Nanobody side chains at a helical face of EthD

The starting nanobody covered a helical face of the ethyl tert-butyl ether degradation protein EthD, where exposed hydrophobic side chains lay between glutamates and an arginine. Nothing was measured: all structures and effects here were computed predictions.

EthD sequence: MYTRSAIFEGRIHAGREEEFFRIVEEKLLPVWKRMPNAQAVRVMRTERTDPDAAAIIMVQEIDYPSMEAVEEALVSPVRLEGRVLTDEMMSMCDGRFYHLVYSRVA

Starting nanobody, numbered sequentially along the chain: QVQLVESGGGLVRPGGSLRLSCAASGSSEPFLLMGWYRQAPGKQRELVARILLLGKTYYADSVKGRFTISRDNAKNAVYLQMNSLKPEDTAVYYCNALYEFDPDDEYWGQGTQVTVSS

The predicted pose of the binder on its target:
Amino acid sequence: MYTRSAIFEGRIHAGREEEFFRIVEEKLLPVWKRMPNAQAVRVMRTERTDPDAAAIIMVQEIDYPSMEAVEEALVSPVRLEGRVLTDEMMSMCDGRFYHLVYSRVA
Amino acid sequence: QVQLVESGGGLVRPGGSLRLSCAASGSSEPFLLMGWYRQAPGKQRELVARILLLGKTYYADSVKGRFTISRDNAKNAVYLQMNSLKPEDTAVYYCNALYEFDPDDEYWGQGTQVTVSS
Repeated sequence: MYTRSAIFEGRIHAGREEEFFRIVEEKLLPVWKRMPNAQAVRVMRTERTDPDAAAIIMVQEIDYPSMEAVEEALVSPVRLEGRVLTDEMMSMCDGRFYHLVYSRVA
Repeated sequence: QVQLVESGGGLVRPGGSLRLSCAASGSSEPFLLMGWYRQAPGKQRELVARILLLGKTYYADSVKGRFTISRDNAKNAVYLQMNSLKPEDTAVYYCNALYEFDPDDEYWGQGTQVTVSS
């Protein structure tokens, strides 16, 4: 079991939070659920952080059965479709996003 | 700064072989995807072959069985063994690589000429 997380770091522009998460739910989530080999999709909005922690807006996660499944998903047209929408969404914030891939230990 | 440099192009007779090499500099991590594209005069750039980090390969139908792509992750390099070359394979061959599937991470070499003629 492998999970690929997208970490969205930064700050949403004042007054745009509802629009940001509306686009996530209405446009991005359907695309993420179509990722090849995806077994589960999760999106978590940050509610609180420790002092001095990085400013994380949200975390998106997709589960895959193998590292080969992850690689195949990443080169698919669906991933490109998701990236175009993500870039449009990120125009509403000062920030960036990056990814981590995990294997389940427990 | 990442740079991709192709080598190994040249002039060869039909039925001959060439081996293209592409080395990356300025990168401390292996690429997710490395590959070769080609562009003949007056034509659009087309995919020839690509290889994923774990070794899965993809080939254009026109080169299957004749071309073999491989990579050396320790050297951050990709190779294209081209056998049974045909005049239709004449083109500039471009190395391509990316860390993830997006424009900001996509890198291209300047190309190497392959000419197949008698």

The binder's CDR1 and CDR2 loops met the target's Met67, Glu71, Glu72, Leu74 and Val75, while CDR3 reached Val75 and Arg83. Each step altered the best design so far, called the reference. All swaps were in the binder.

The first step changed leucine 52 to histidine in CDR2, where the leucine lay against the target's Glu71 and Val75. Our model suggested that this hindered recognition. No reliable pose emerged, perhaps because a polar ring suited the valine poorly.

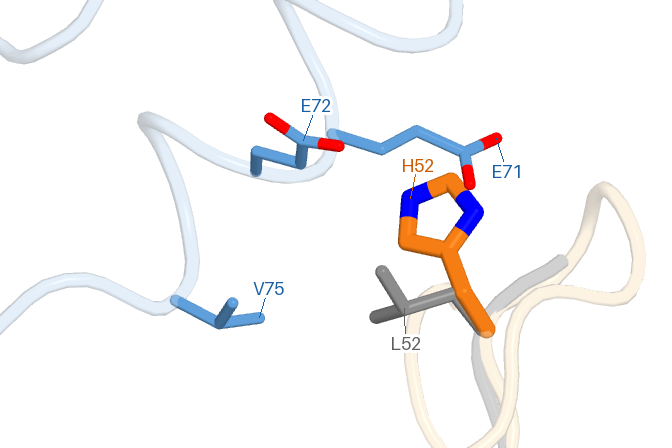
Leucine 52 to histidine, overlaid on the reference pose near EthD Glu71, Glu72 and Val75, with the old side chain gray, the new orange and target residues blue. The close-ups each come from a single predicted structure, whose polar contacts are dashed; the text follows the consensus of the predictions, so the two can differ.

Next came arginine 50 to threonine, replacing a CDR2 residue that rested on the target's Val75. Introducing it decreased predicted affinity. The binder's placement became uncertain; threonine was possibly too short to cover the valine.

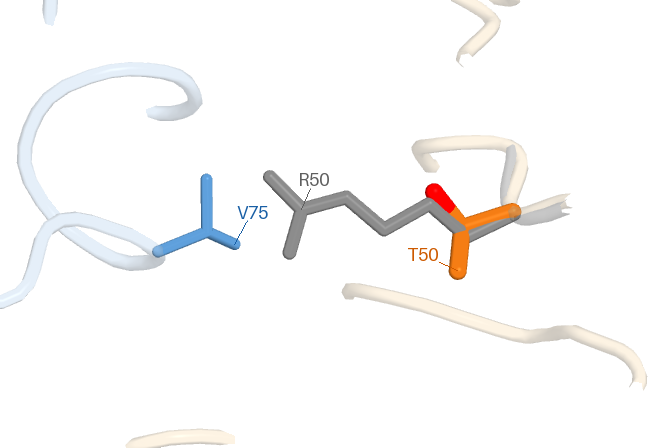
Arginine 50 to threonine, overlaid on the reference pose near EthD Val75.

Leucine 52 to methionine was paired with leucine 54 to phenylalanine. Leu52 touched the target's Glu71 and Val75, while Leu54 lay against Met67 and Glu71, hydrogen bonding to the latter through its backbone. Compared with the reference, the pair was predicted to reduce affinity. Without a dependable pose, neither swap could be singled out.

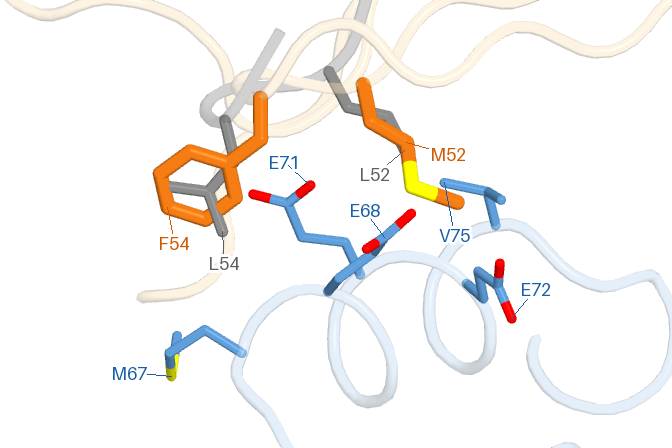
Leucine 52 to methionine and leucine 54 to phenylalanine, with EthD Met67, Glu71 and Val75.

Arginine 50 to tyrosine, with leucine 54 to phenylalanine, put rings at the contacts with the target's Val75 and Met67. The model suggested poorer recognition. It could not place the binder reliably, and either ring may have fitted badly.

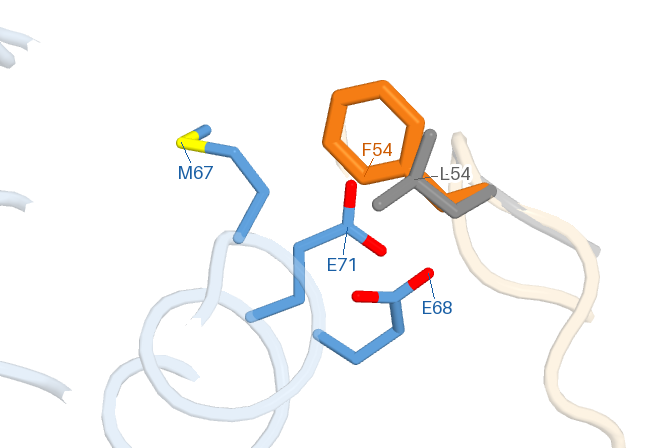
Leucine 54 to phenylalanine, overlaid on the reference pose near EthD Met67, Glu68 and Glu71.

Another step combined leucine 53 to phenylalanine, leucine 54 to phenylalanine and phenylalanine 101 to leucine. Both leucines made backbone hydrogen bonds to the target's Glu71, and Phe101 in CDR3 touched Val75. Introducing these lowered predicted affinity. The pose was again uncertain. Phe54 was common to these three combinations, but never tested alone.

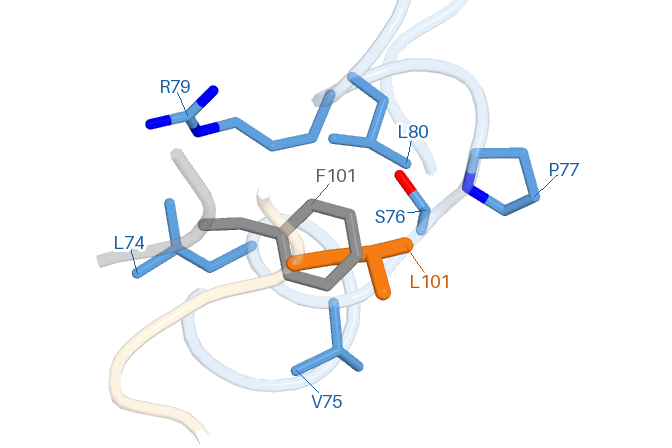
Phenylalanine 101 to leucine, with EthD Leu74, Val75 and Arg79.

Tyrosine 99 to glutamate and proline 103 to glycine altered CDR3 residues that had no persistent target contact. Against the reference, they were predicted to enhance affinity greatly, and both were carried forward. Glu99 still made no steady contact and Gly103 only grazed the target's Arg83, but the binder's Asp104 gained a salt bridge to Arg79. A freer, more acidic loop plausibly suited these arginines.

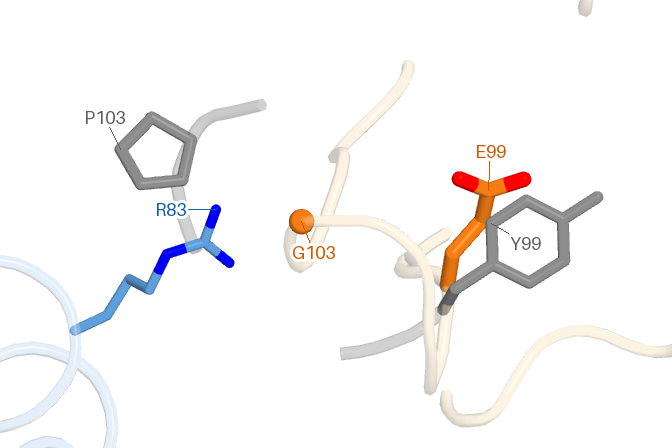
Tyrosine 99 to glutamate and proline 103 to glycine near EthD Arg83, with the old binder overlaid on the new pose.

In CDR1, leucine 32 to tyrosine replaced a side chain nestled against the target's Glu71, Leu74 and Val75. Our model suggested that this severely hindered recognition. No convincing pose remained, probably because the larger ring crowded the helix.

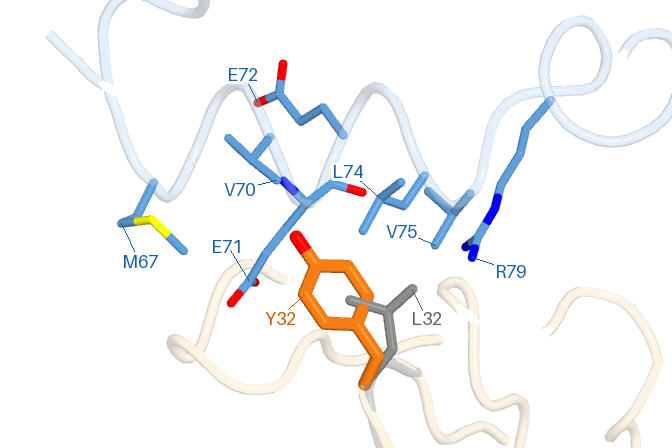
Leucine 32 to tyrosine, overlaid on the reference pose near EthD Glu71, Leu74 and Val75.

Aspartate 104 to glycine removed the carboxylate paired with the target's Arg79 and Arg83. Introducing it decreased computed affinity. Gly104 made no lasting contact, and the binder's Asp102 engaged the target's Arg4 and His99, displacing Phe101 from that histidine. The helical arginines apparently needed an acidic partner.

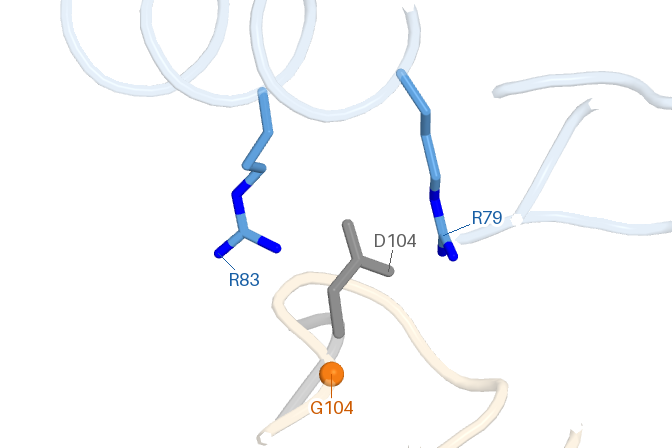
Aspartate 104 to glycine, with EthD Arg79 and Arg83.

Aspartate 104 to glycine was then combined with aspartate 102 to glycine and leucine 53 to lysine. Asp104 bridged the target's arginines, Asp102 had no steady contact, and Leu53's backbone bonded to Glu71. The trio was predicted to enhance affinity and became the reference. The new residues barely brushed EthD, and the binder's Leu52 left Val75 and its Glu100 left Leu74. However, its Leu98 now met Val75, the Glu99 backbone bonded to Arg79, and Asp105 formed a salt bridge with Arg83. The glycines may have let CDR3 settle differently, with Asp105 supplying the charge missing in the previous step.

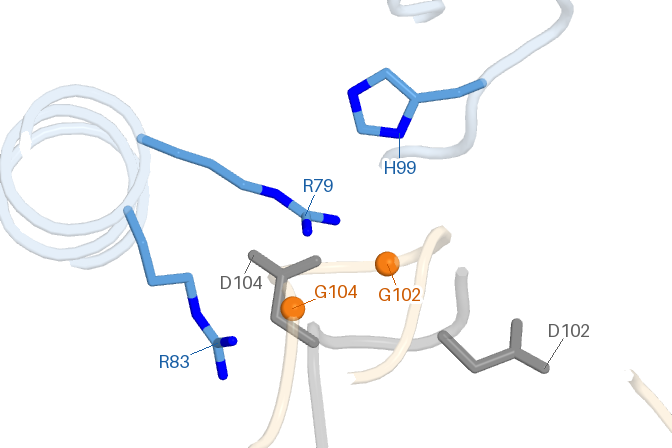
Aspartate 102 to glycine and aspartate 104 to glycine, with EthD Arg79, Arg83 and His99.

Leucine 33 to methionine changed a CDR1 contact with the target's Val75. The model suggested enhanced recognition, and the swap was kept. Met33 touched the same valine, so the contacts offered no explanation; its flexible chain may simply have fitted more snugly.

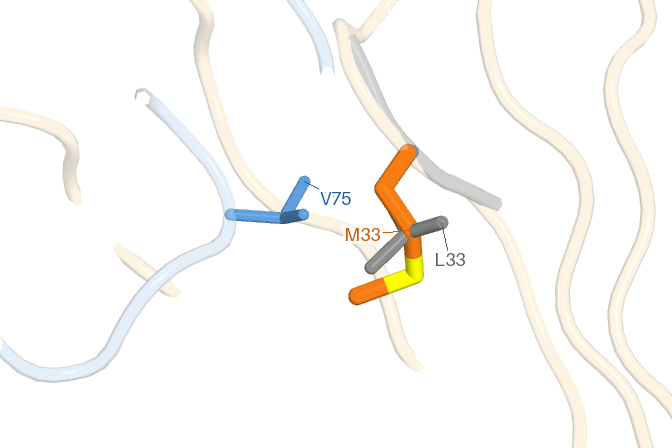
Leucine 33 to methionine, with EthD Val75.

Lysine 53 to leucine came with phenylalanine 101 to tyrosine. The lysine skimmed the target's Glu71, and the phenylalanine rested on His99. Introducing both left predicted affinity about unchanged, and the reference stood. Leu53 regained its backbone bond to Glu71 and Leu52 returned to Val75, while Tyr101 merely grazed Arg79 and the binder's Glu100 lost its bond to Arg4. Gains and losses may have cancelled.

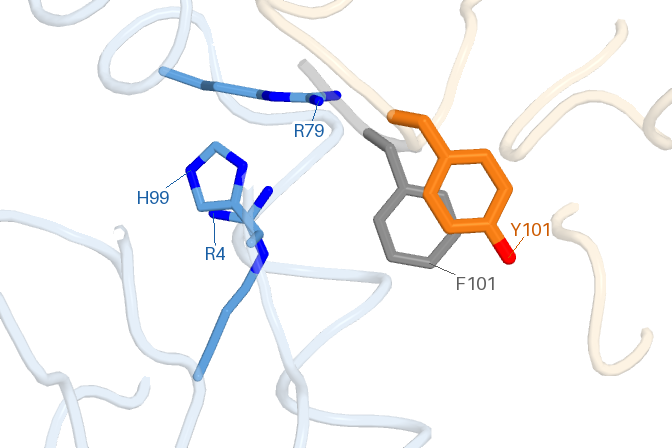
Phenylalanine 101 to tyrosine, with EthD Arg4, Arg79 and His99.

Leucine 54 to serine shortened a side chain covering the target's Met67, Glu68 and Glu71. Compared with the reference, it was predicted to reduce affinity sharply. Serine kept the backbone bond to Glu71 and added another hydrogen bond, but lost the packing. Nonpolar cover seemed to be worth more here than an exposed polar contact.

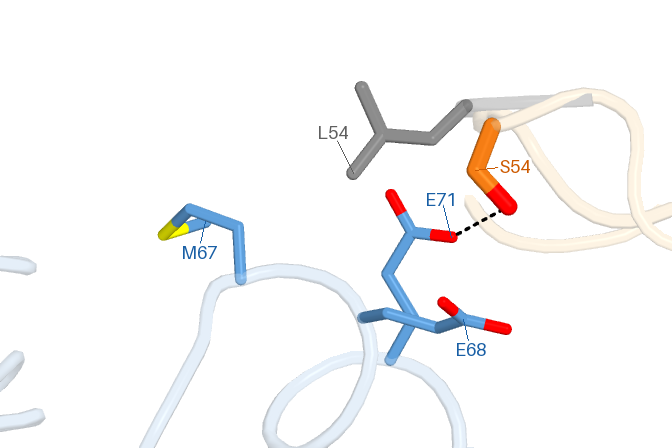
Leucine 54 to serine, with EthD Met67, Glu68 and Glu71.

Leucine 32 to isoleucine, glutamate 99 to glutamine and glycine 103 to threonine were tried together. Leu32 touched the target's Glu71, Leu74 and Val75; the other two made backbone bonds to Arg79 and Arg83, respectively. Our model suggested that recognition suffered. These contacts all survived, and Thr103 added packing against Arg83, leaving the decline unexplained. Lost charge or altered shape may have contributed.

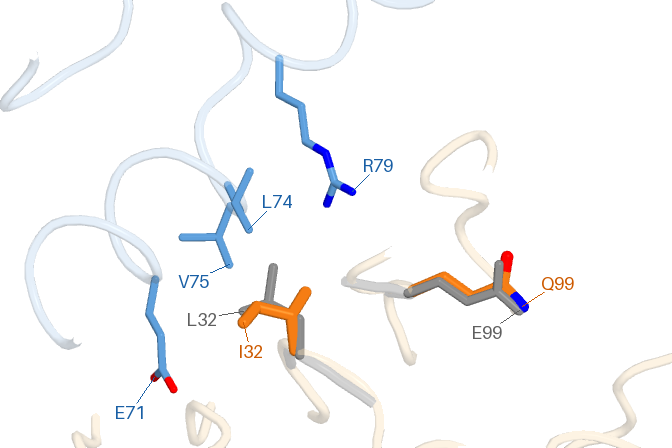
Leucine 32 to isoleucine and glutamate 99 to glutamine, with EthD Glu71, Leu74, Val75 and Arg79.

Glutamate 100 to leucine replaced a CDR3 residue whose backbone bonded to the target's Arg4 and Arg79. Introducing it greatly decreased predicted affinity. Leu100 found no steady contact, and the binder's Glu99 and Asp105 lost hold of Arg79 and Arg83, although Leu52 gained packing on Glu72 and Val75. The loop appeared to have shifted.

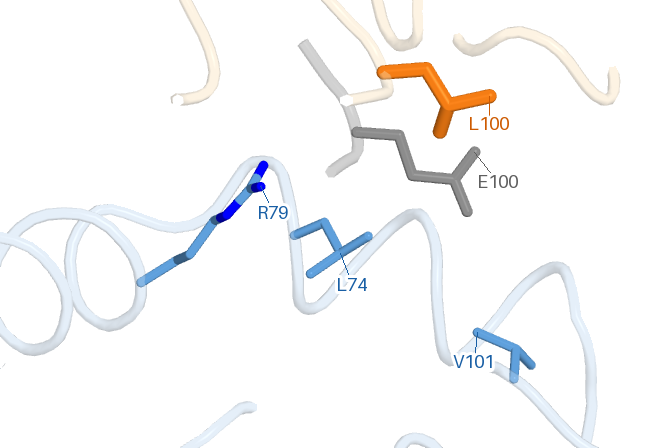
Glutamate 100 to leucine, with EthD Leu74, Arg79 and Val101.

Glutamate 100 to glycine removed the side chain at that same link to the target's Arg4 and Arg79. It too was predicted to reduce affinity sharply, with the same contact changes. Since bulky and minimal replacements behaved alike, the glutamate itself probably positioned the backbone, perhaps through attraction to the arginines.

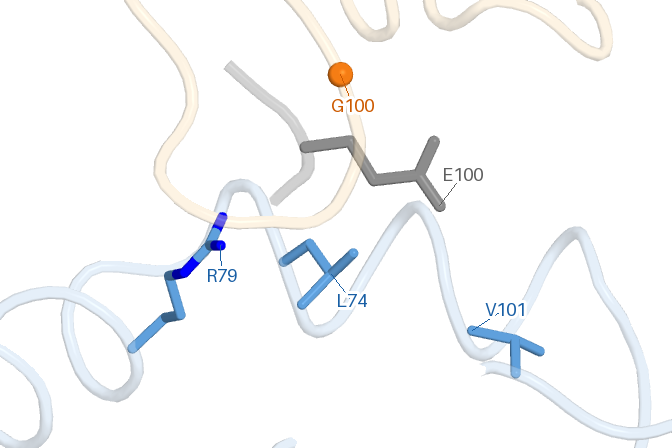
Glutamate 100 to glycine, with EthD Leu74, Arg79 and Val101.

Leucine 98 to phenylalanine accompanied glycine 104 to alanine. Leu98 lay on the target's Val75, and Gly104 brushed Arg79 and Arg83. The model suggested much poorer recognition. Phe98 leaned on Arg79 instead, and despite new packing elsewhere, the binder's Glu99, Glu100 and Asp105 lost their links to Arg79, Arg4 and Arg83, respectively. Added bulk at either position could have displaced the loop.

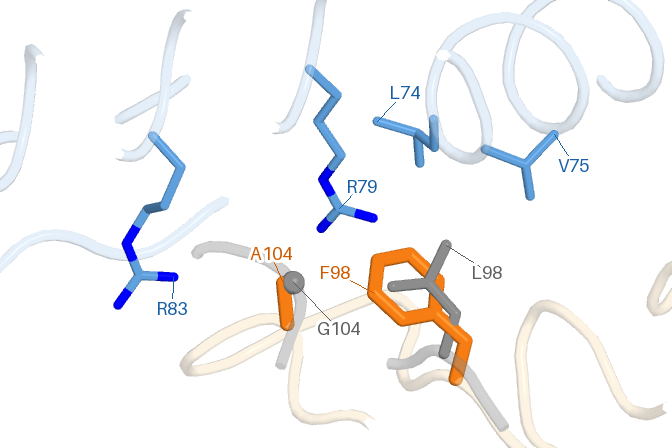
Leucine 98 to phenylalanine and glycine 104 to alanine, with EthD Val75, Arg79 and Arg83.

Arginine 50 to isoleucine was combined with phenylalanine 101 to leucine and glycine 104 to leucine. Arg50 grazed the target's Val75, Phe101 rested on His99, and Gly104 skimmed Arg79 and Arg83. Introducing these greatly lowered computed affinity. Ile50 made no steady contact, Leu101 only brushed Arg79, and Leu104 pressed on Arg79 and Leu80. The backbone bonds from the binder's Glu99 and Glu100 vanished, suggesting that new packing could not replace them.

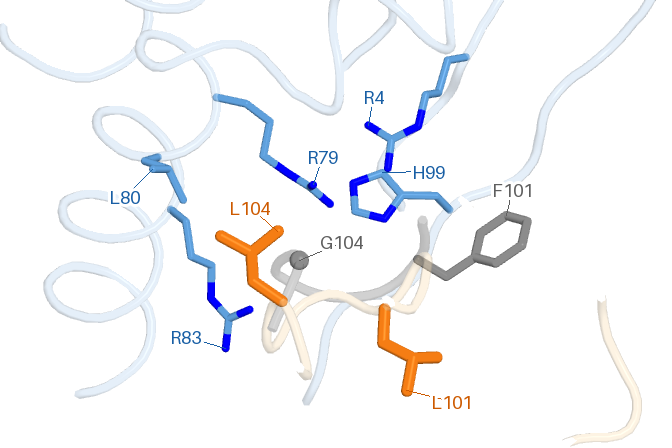
Phenylalanine 101 to leucine and glycine 104 to leucine, with EthD Arg4, Arg79, Leu80 and His99.

The best design overall carried Met33, Lys53, Glu99, Gly102, Gly103 and Gly104. It had a confidently modelled interface and was predicted to bind far better than the start.

Its sequence: QVQLVESGGGLVRPGGSLRLSCAASGSSEPFLMMGWYRQAPGKQRELVARILKLGKTYYADSVKGRFTISRDNAKNAVYLQMNSLKPEDTAVYYCNALEEFGGGDEYWGQGTQVTVSS

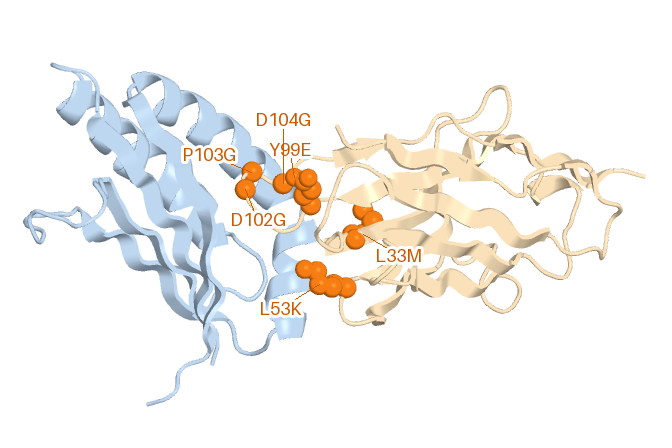
The final complex, with EthD pale blue, the nanobody pale orange and changed side chains as orange spheres.

Against this target, the predictions favored aliphatic cover for the helical patch from Met67 to Val75, supplied by the binder's Leu32, Met33, Leu52, Leu54 and Leu98, with Lys56 pairing with the target's Glu72. For the target's Arg4, Arg79 and Arg83, they favored an acidic, glycine-rich CDR3, with backbone bonds from Glu99, Glu100 and Gly103, a salt bridge from Asp105, and Phe101 resting on the target's His99. In the binder, they disfavored tyrosine at 32, threonine at 50, histidine at 52, serine at 54 and loss of Glu100. Rings at 54 or 98 and larger residues at 103 or 104 also looked unfavorable, though these were only tested alongside other swaps.